User: Aminopeptidase N presents a site where aromatic rings lie among charged side chains, so a binder must cover greasy surface while satisfying polar neighbours. How does a 66-residue minibinder manage that?

Target: MSGPSQPKVVDEEWSDERVQGFLALLPRDETDPDYHVLRQAYEYMLARDYARFVAYFAEAGRNINALSPEGETMLDRVAEHARGAEYAQILRDAGGKKAAEL

Starting binder: SSAREEIEERIEELEELLEEEPDPEEVEEALEDLADEVFDIAPEDIDDYRRFFHQLFSELWERMNQ

Folding the sequences together gives this model.
Amino acid sequence: MSGPSQPKVVDEEWSDERVQGFLALLPRDETDPDYHVLRQAYEYMLARDYARFVAYFAEAGRNINALSPEGETMLDRVAEHARGAEYAQILRDAGGKKAAEL
Amino acid sequence: SSAREEIEERIEELEELLEEEPDPEEVEEALEDLADEVFDIAPEDIDDYRRFFHQLFSELWERMNQ
């Protein structure tokens, strides 16, 4: 499957406002808000936008090593995914670590 | 596989919701749930699903910020 939709623009670079808006997203459960926004951005953003998001996230003093309810960092999760290498590098460059490294 | 069949079924349900001119909040919640499930399953073509989610979120954001 190549995708279920008829997109207008697939590779559009997002505005700063749209990217920074993810910092305000709130989890609907007890997930650490820092982990939550890192995950939501990862699920929607192309890598170039994710790099910008992570820079804003760091500037805001947020915790890039926040743990999921299962005890994993975002880097732990991304490292499990096929084609996650570029995102993993973005996280590492910003100080992201696997939970075992903490 | 049954995991991929479940994903495709959920995508079809989301597309049907979109045709009914739903409130943006309903779409946002459904999209979040679907994206979380897809990334938990982590299929080999995960980037194709991300591009779909990226495009749909872009359209929702534009409508919410007009």
């Amino acid at each position: 499957m190549s995708g279920p939709s008829q997109p207008k623009v697939v590779d559009e670079e997002w505005s700063d406002e749209r990217v920074q808006g993810f910092l305000a997203l709130l989890p609907r459960d007890e997930t650490d808000p820092d982990y939550h926004v890192l995950r939501q951005a990862y699920e929607y953003m192309l890598a170039r936008d994710y790099a910008r998001f992570v820079a804003y996230f760091a500037e805001a003093g947020r915790n890039i090593n926040a743990l999921s309810p299962e005890g994993e960092t975002m880097l732990d999760r991304v490292a499990e995914h096929a084609r996650g290498a570029e995102y993993a590098q973005i996280l590492r460059d910003a100080g992201g670590k696997k939970a075992a490294e903490l | 596989s049954s995991a991929r069949e479940e994903i495709e079924e959920r995508i079809e349900e989301l597309e049907e919701l979109l045709e009914e001119e739903p409130d943006p909040e309903e779409v946002e919640e459904a999209l979040e749930d679907l994206a979380d499930e897809v990334f938990d399953i982590a299929p080999e073509d995960i980037d194709d699903y991300r591009r779909f989610f990226h495009q749909l979120f872009s359209e929702l954001w534009e409508r919410m910020n007009q």

Advisor: All structures and outcomes here are computed, and none comes from a binding measurement. In the starting model, binder helix 2 offers acidic side chains to target R28 and R39, while helix 3 lays rings against target W14, F22 and Y44. Each variant is made from, and compared with, the best design so far.

User: Explain what F57W does to binding.

Advisor: It leaves predicted binding about unchanged. On helix 3, binder F57 rests against target W14, R18, F22 and Y44. The larger tryptophan reaches target L25 but gives up R18, and binder R51 loses its salt bridge to target D11. Gains and losses may cancel, and the starting design stays.

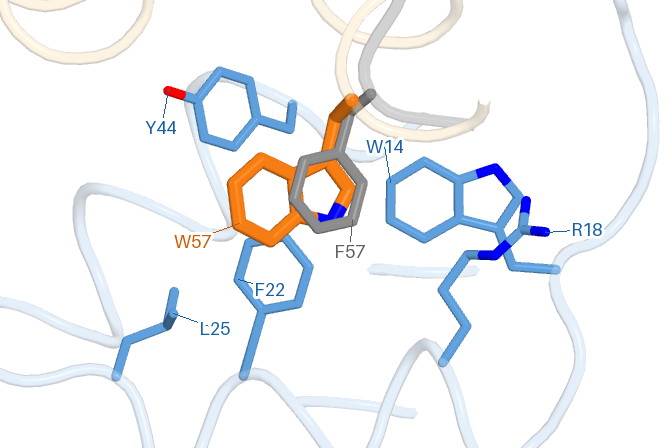
F57W beside target W14, R18, F22, L25 and Y44, with the old side chain gray, the new one orange and target residues blue. Here and below, any dashes link polar atoms that lie close in one sampled model; only those that persist from model to model count as bonds in the text.

User: I need a binder at least as good as the best design so far. Does Y49L clear that bar?

Advisor: No, it is predicted to fall short. Binder Y49, on helix 3, touches target M1, whereas the shorter leucine finds no steady partner. Binder F39 gains other contacts, but F39, A42 and I46 all lose interactions with target H81, which may add to the cost.

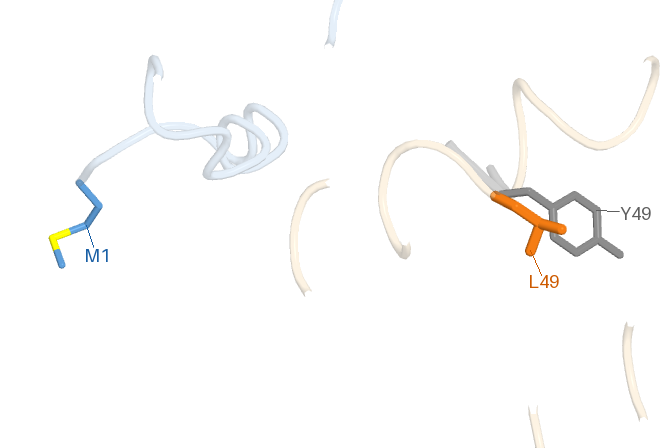
Y49L near target M1.

User: Is D40Y likely to hurt the interaction?

Advisor: Yes, the prediction is that it hurts. Binder D40, on helix 2, forms a salt bridge with target R39. Tyrosine hydrogen-bonds to that arginine and leans on target R77, but apparently cannot replace the negative charge. Binder D36 also loses some of its contact with target R39.

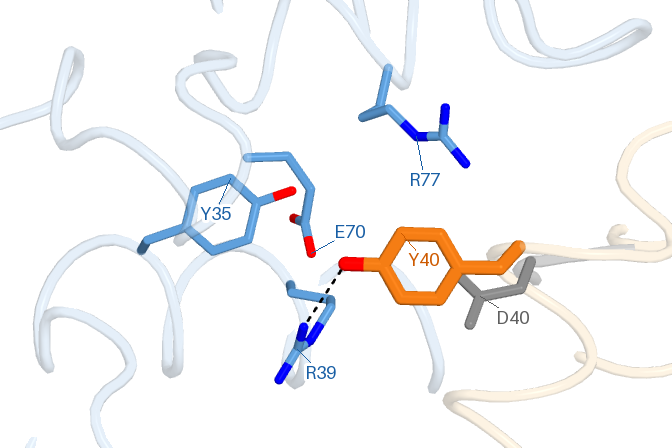
D40Y among target Y35, R39, E70 and R77.

User: Is binding gained or reduced with A3F?

Advisor: Predicted binding is gained, and A3F is carried forward. Neither side chain at this helix 1 position steadily touches the target. Elsewhere, binder E8 now meets target P4, and binder F52 meets target P7. The effect seems indirect, perhaps through how the helices settle against that loop.

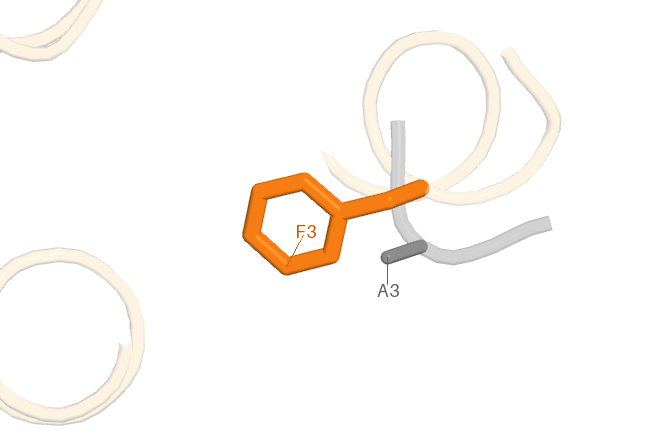
A3F, with the old binder laid onto the new pose and no target residue close enough to draw.

User: What does H54W do to binding?

Advisor: It impairs modelled binding. Binder H54, on helix 3, hydrogen-bonds to target W14 and nestles against both W14 and Y44. Tryptophan retains only the W14 packing. It is bulkier and lacks histidine's acceptor nitrogen, either of which could explain the loss despite new contacts elsewhere.

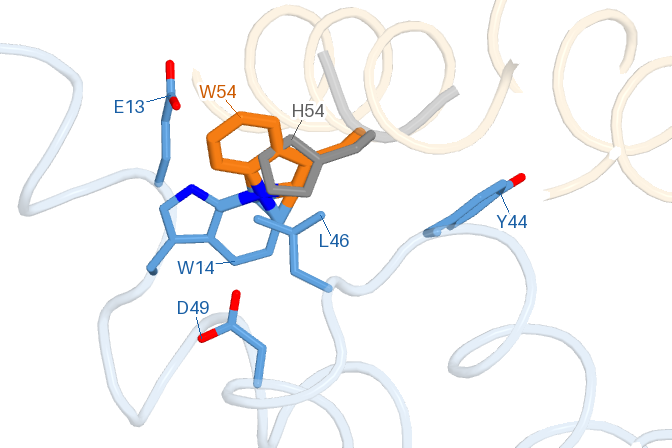
H54W among target E13, W14, Y44, L46 and D49.

User: Does S58P at least match the best design so far?

Advisor: No, it is predicted to fall far short, and the binder cannot be placed reliably on the target. Binder S58 hydrogen-bonds to target W14 and R18. Proline removes the hydroxyl and probably distorts helix 3 as well.

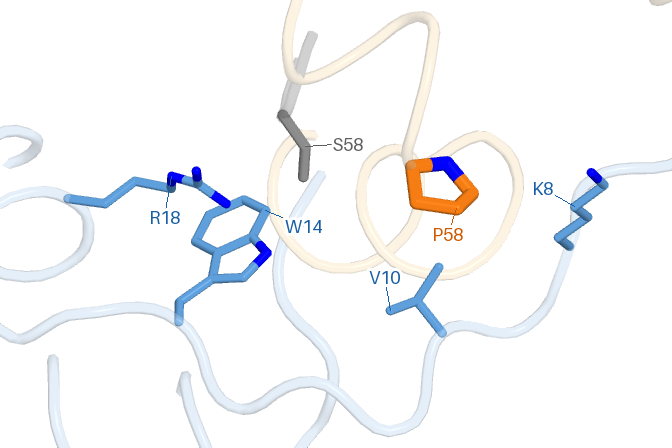
S58P laid onto the earlier design's pose, near target K8, V10, W14 and R18.

User: Would E29A hurt the interaction?

Advisor: No, it is expected to stay about the same. Binder E29, on helix 2, lies against target R28 without a salt bridge, and alanine preserves that contact. The change is not kept.

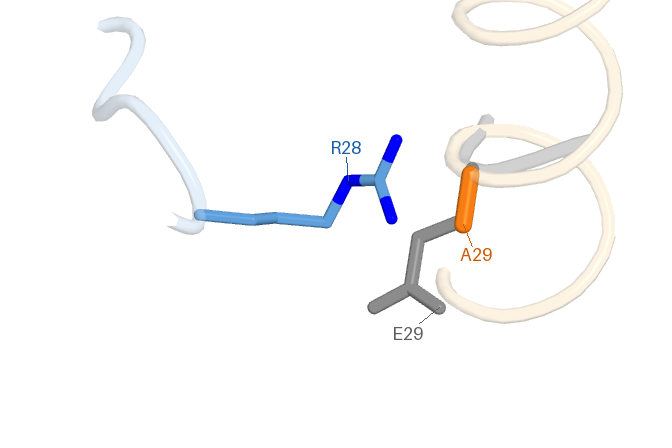
E29A beside target R28.

User: Does F53Y raise or lower binding?

Advisor: It lowers predicted binding sharply. Either ring on helix 3 contacts target Y44, but with tyrosine, binder E32 and D36 lose contacts with target Q40, and binder D47 leaves target R83. The added hydroxyl may be hard to accommodate, shifting the interface.

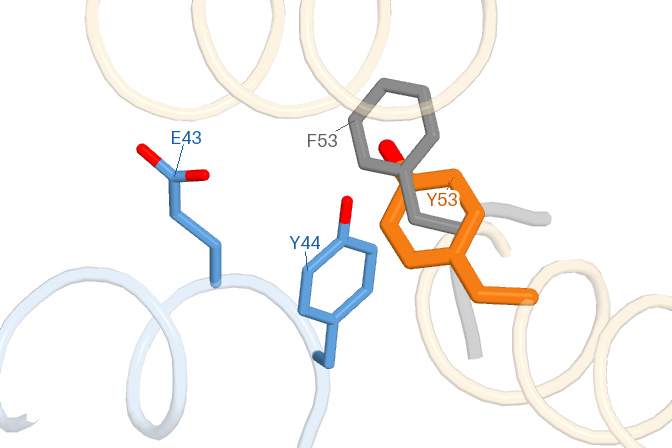
F53Y beside target E43 and Y44.

User: Explain the effect of E62N.

Advisor: Computed binding is essentially unchanged, so binder E62 stays. Its salt bridge from helix 3 to target R18 becomes a hydrogen bond with asparagine, suggesting that a neutral polar partner suffices here.

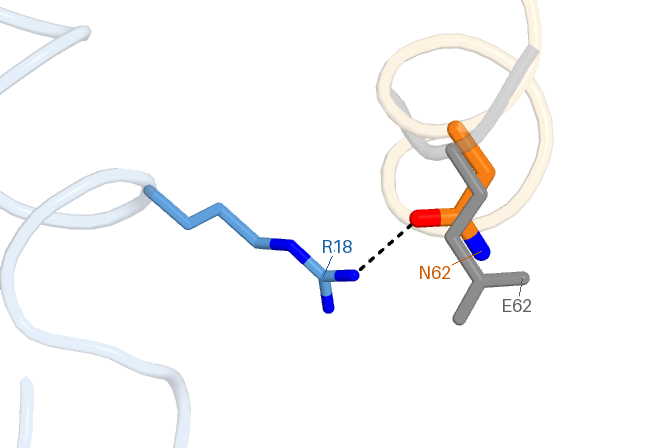
E62N beside target R18.

User: Is E29D at least as good as the best design so far?

Advisor: Yes, it is predicted to match it, without replacing it. Aspartate keeps the contact with target R28 and adds a salt bridge. Since alanine does equally well, charge at binder position 29 seems to matter little.

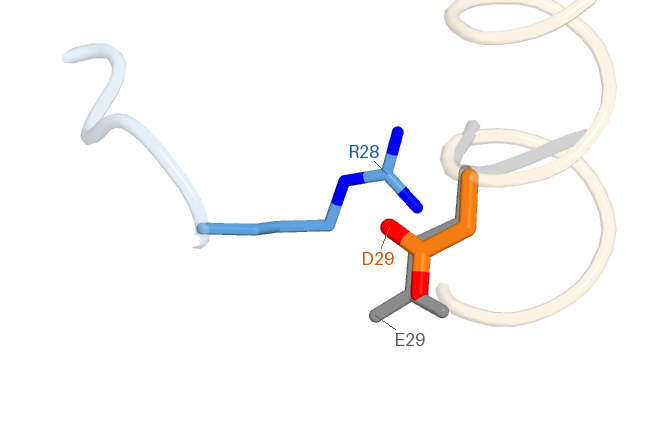
E29D beside target R28.

User: Is E12N likely to weaken the interaction?

Advisor: No, the modelled interaction stays about level. Binder E12, on helix 1, rests on target P4, while asparagine makes no lasting contact. Binder Q55 also leaves target P7. Both contacts appear dispensable, and the change is not adopted.

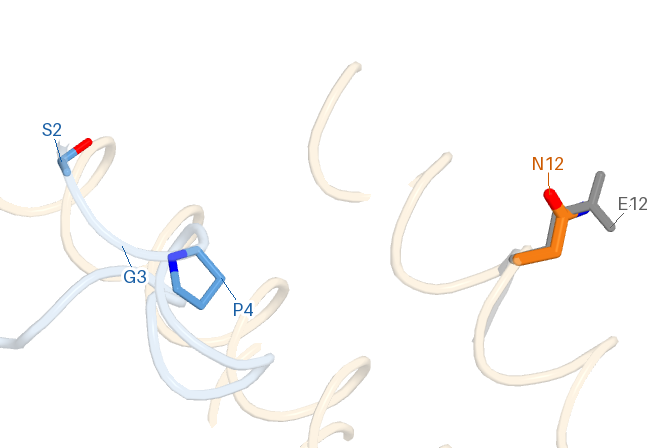
E12N near target S2, G3 and P4.

User: Is binding gained or reduced with F39H?

Advisor: Reduced, by prediction. Binder F39, on helix 2, sits against target Y42 and E43. Histidine keeps both and adds a hydrogen bond to E43, while a backbone hydrogen bond moves from target H81 to R77. Binder A42 leaves target H81, and binder R50 stops packing against target Y42. The larger, nonpolar ring may support this neighbourhood better.

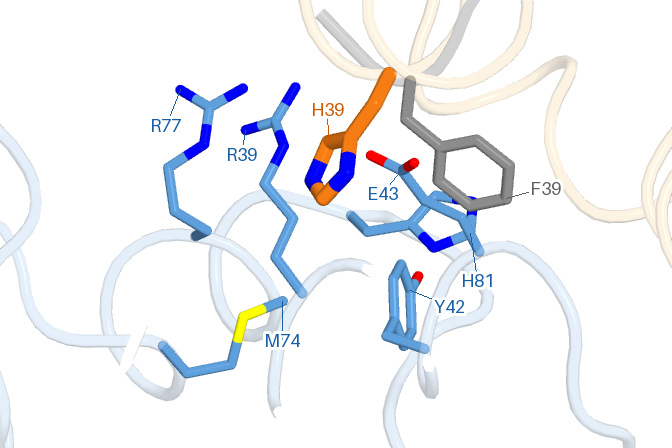
F39H among target R39, Y42, E43, R77 and H81.

User: What does E12W do to binding?

Advisor: It makes no real difference to predicted binding and is not kept. Glutamate's contact with target P4 gives way to a tryptophan that only grazes target S5. Binder H54 trades packing against target Y44 for a hydrogen bond to its backbone. The large ring seems to find little to cover.

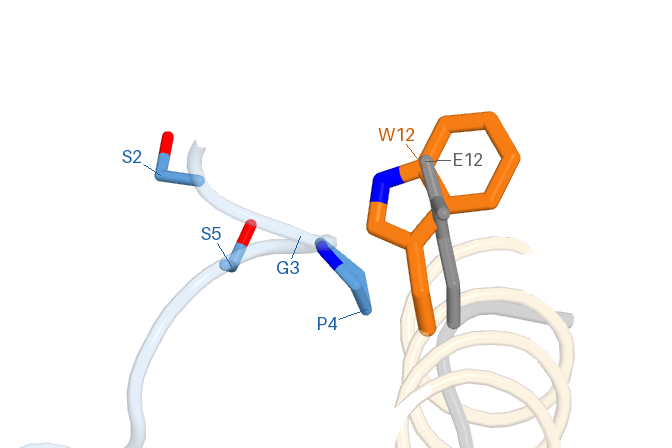
E12W near target S2, G3, P4 and S5.

User: Does F39M hold up against the best design so far?

Advisor: No, it is computed to fall well below it. Methionine keeps the contact with target E43 and the backbone hydrogen bond to H81, but loses Y42. Binder R50 also stops packing there, and binder D36 loses its hydrogen bond to target Q40. Histidine's milder setback suggests that a flat ring matters here.

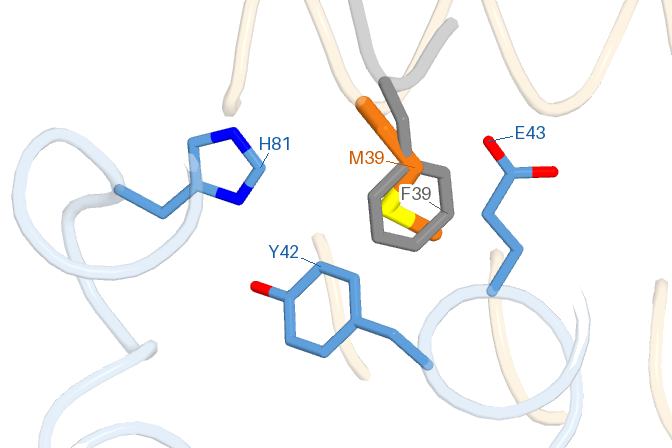
F39M beside target Y42, E43 and H81.

User: Is H54L likely to hurt?

Advisor: Yes, it is predicted to hurt badly, with no dependable model of the complex. Leucine cannot make histidine's hydrogen bond to target W14 and offers no ring to W14 or Y44. Taken with H54W, this points to a need for a compact polar ring.

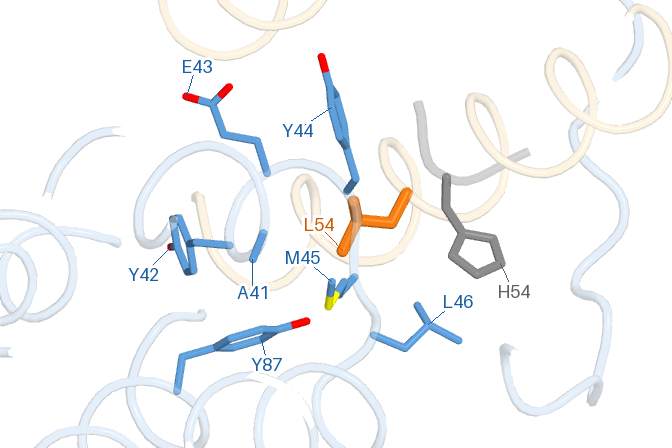
H54L laid onto the earlier design's pose, near target Y42, E43, Y44, M45 and L46.

User: With A3F in place, is binding gained or reduced with F57W?

Advisor: Modelled binding is gained, and F57W is carried forward. Binder F57 now touches target W14, F22 and Y44, and tryptophan keeps these while extending to L25. Unlike in the starting design, the broader ring costs no other contact, which may be why it now helps.

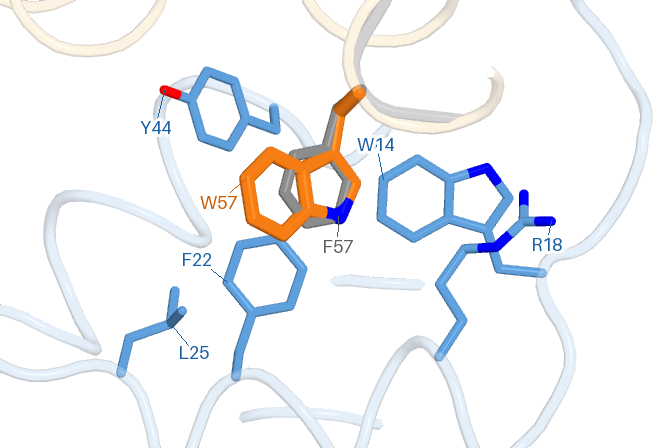
F57W among target W14, R18, F22, L25 and Y44.

User: Explain what I46T does.

Advisor: It impairs predicted binding. Binder I46, on helix 3, presses against target H81, whereas the smaller, more polar threonine has no stable contact. Binder F39 also loses a backbone hydrogen bond to target R77. Nonpolar cover for target H81 appears useful.

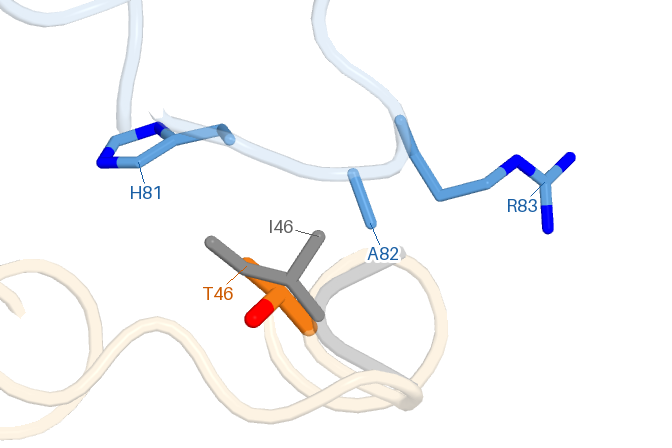
I46T near target H81, A82 and R83.

User: Which design comes out best?

Advisor: A3F+F57W, which is predicted to bind better than the start, with a confidently modelled interface.

Final binder: SSFREEIEERIEELEELLEEEPDPEEVEEALEDLADEVFDIAPEDIDDYRRFFHQLWSELWERMNQ

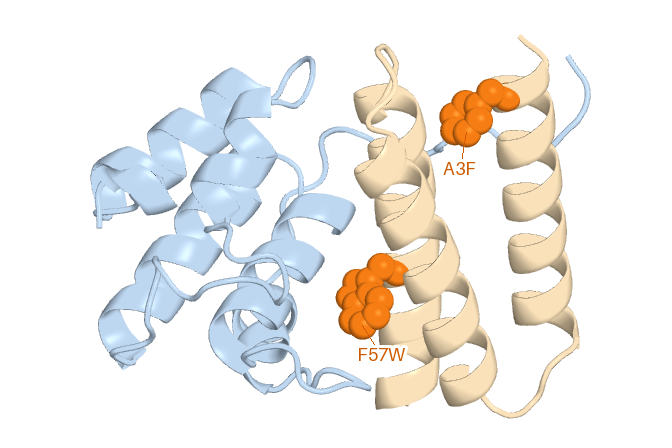
The final complex, with the target pale blue, the binder pale orange and the A3F+F57W side chains as orange spheres.

User: What does this target want from a binder?

Advisor: The predictions favor closely fitted rings: binder F39 against target Y42 and E43, binder F53 against target Y44, and binder W57 across target W14, F22, L25 and Y44. That tryptophan's advantage appears only alongside binder F3, which itself makes no steady target contact.

Around these, they favor binder H54 and S58 hydrogen-bonding to target W14, an acid at binder position 40 facing target R39, nonpolar binder I46 against target H81, and keeping binder Y49. Binder positions 12, 29 and 62 tolerate the changes tried. The predictions argue most strongly against removing the ring at binder position 39 or 54, adding a hydroxyl at 53, or putting proline at 58.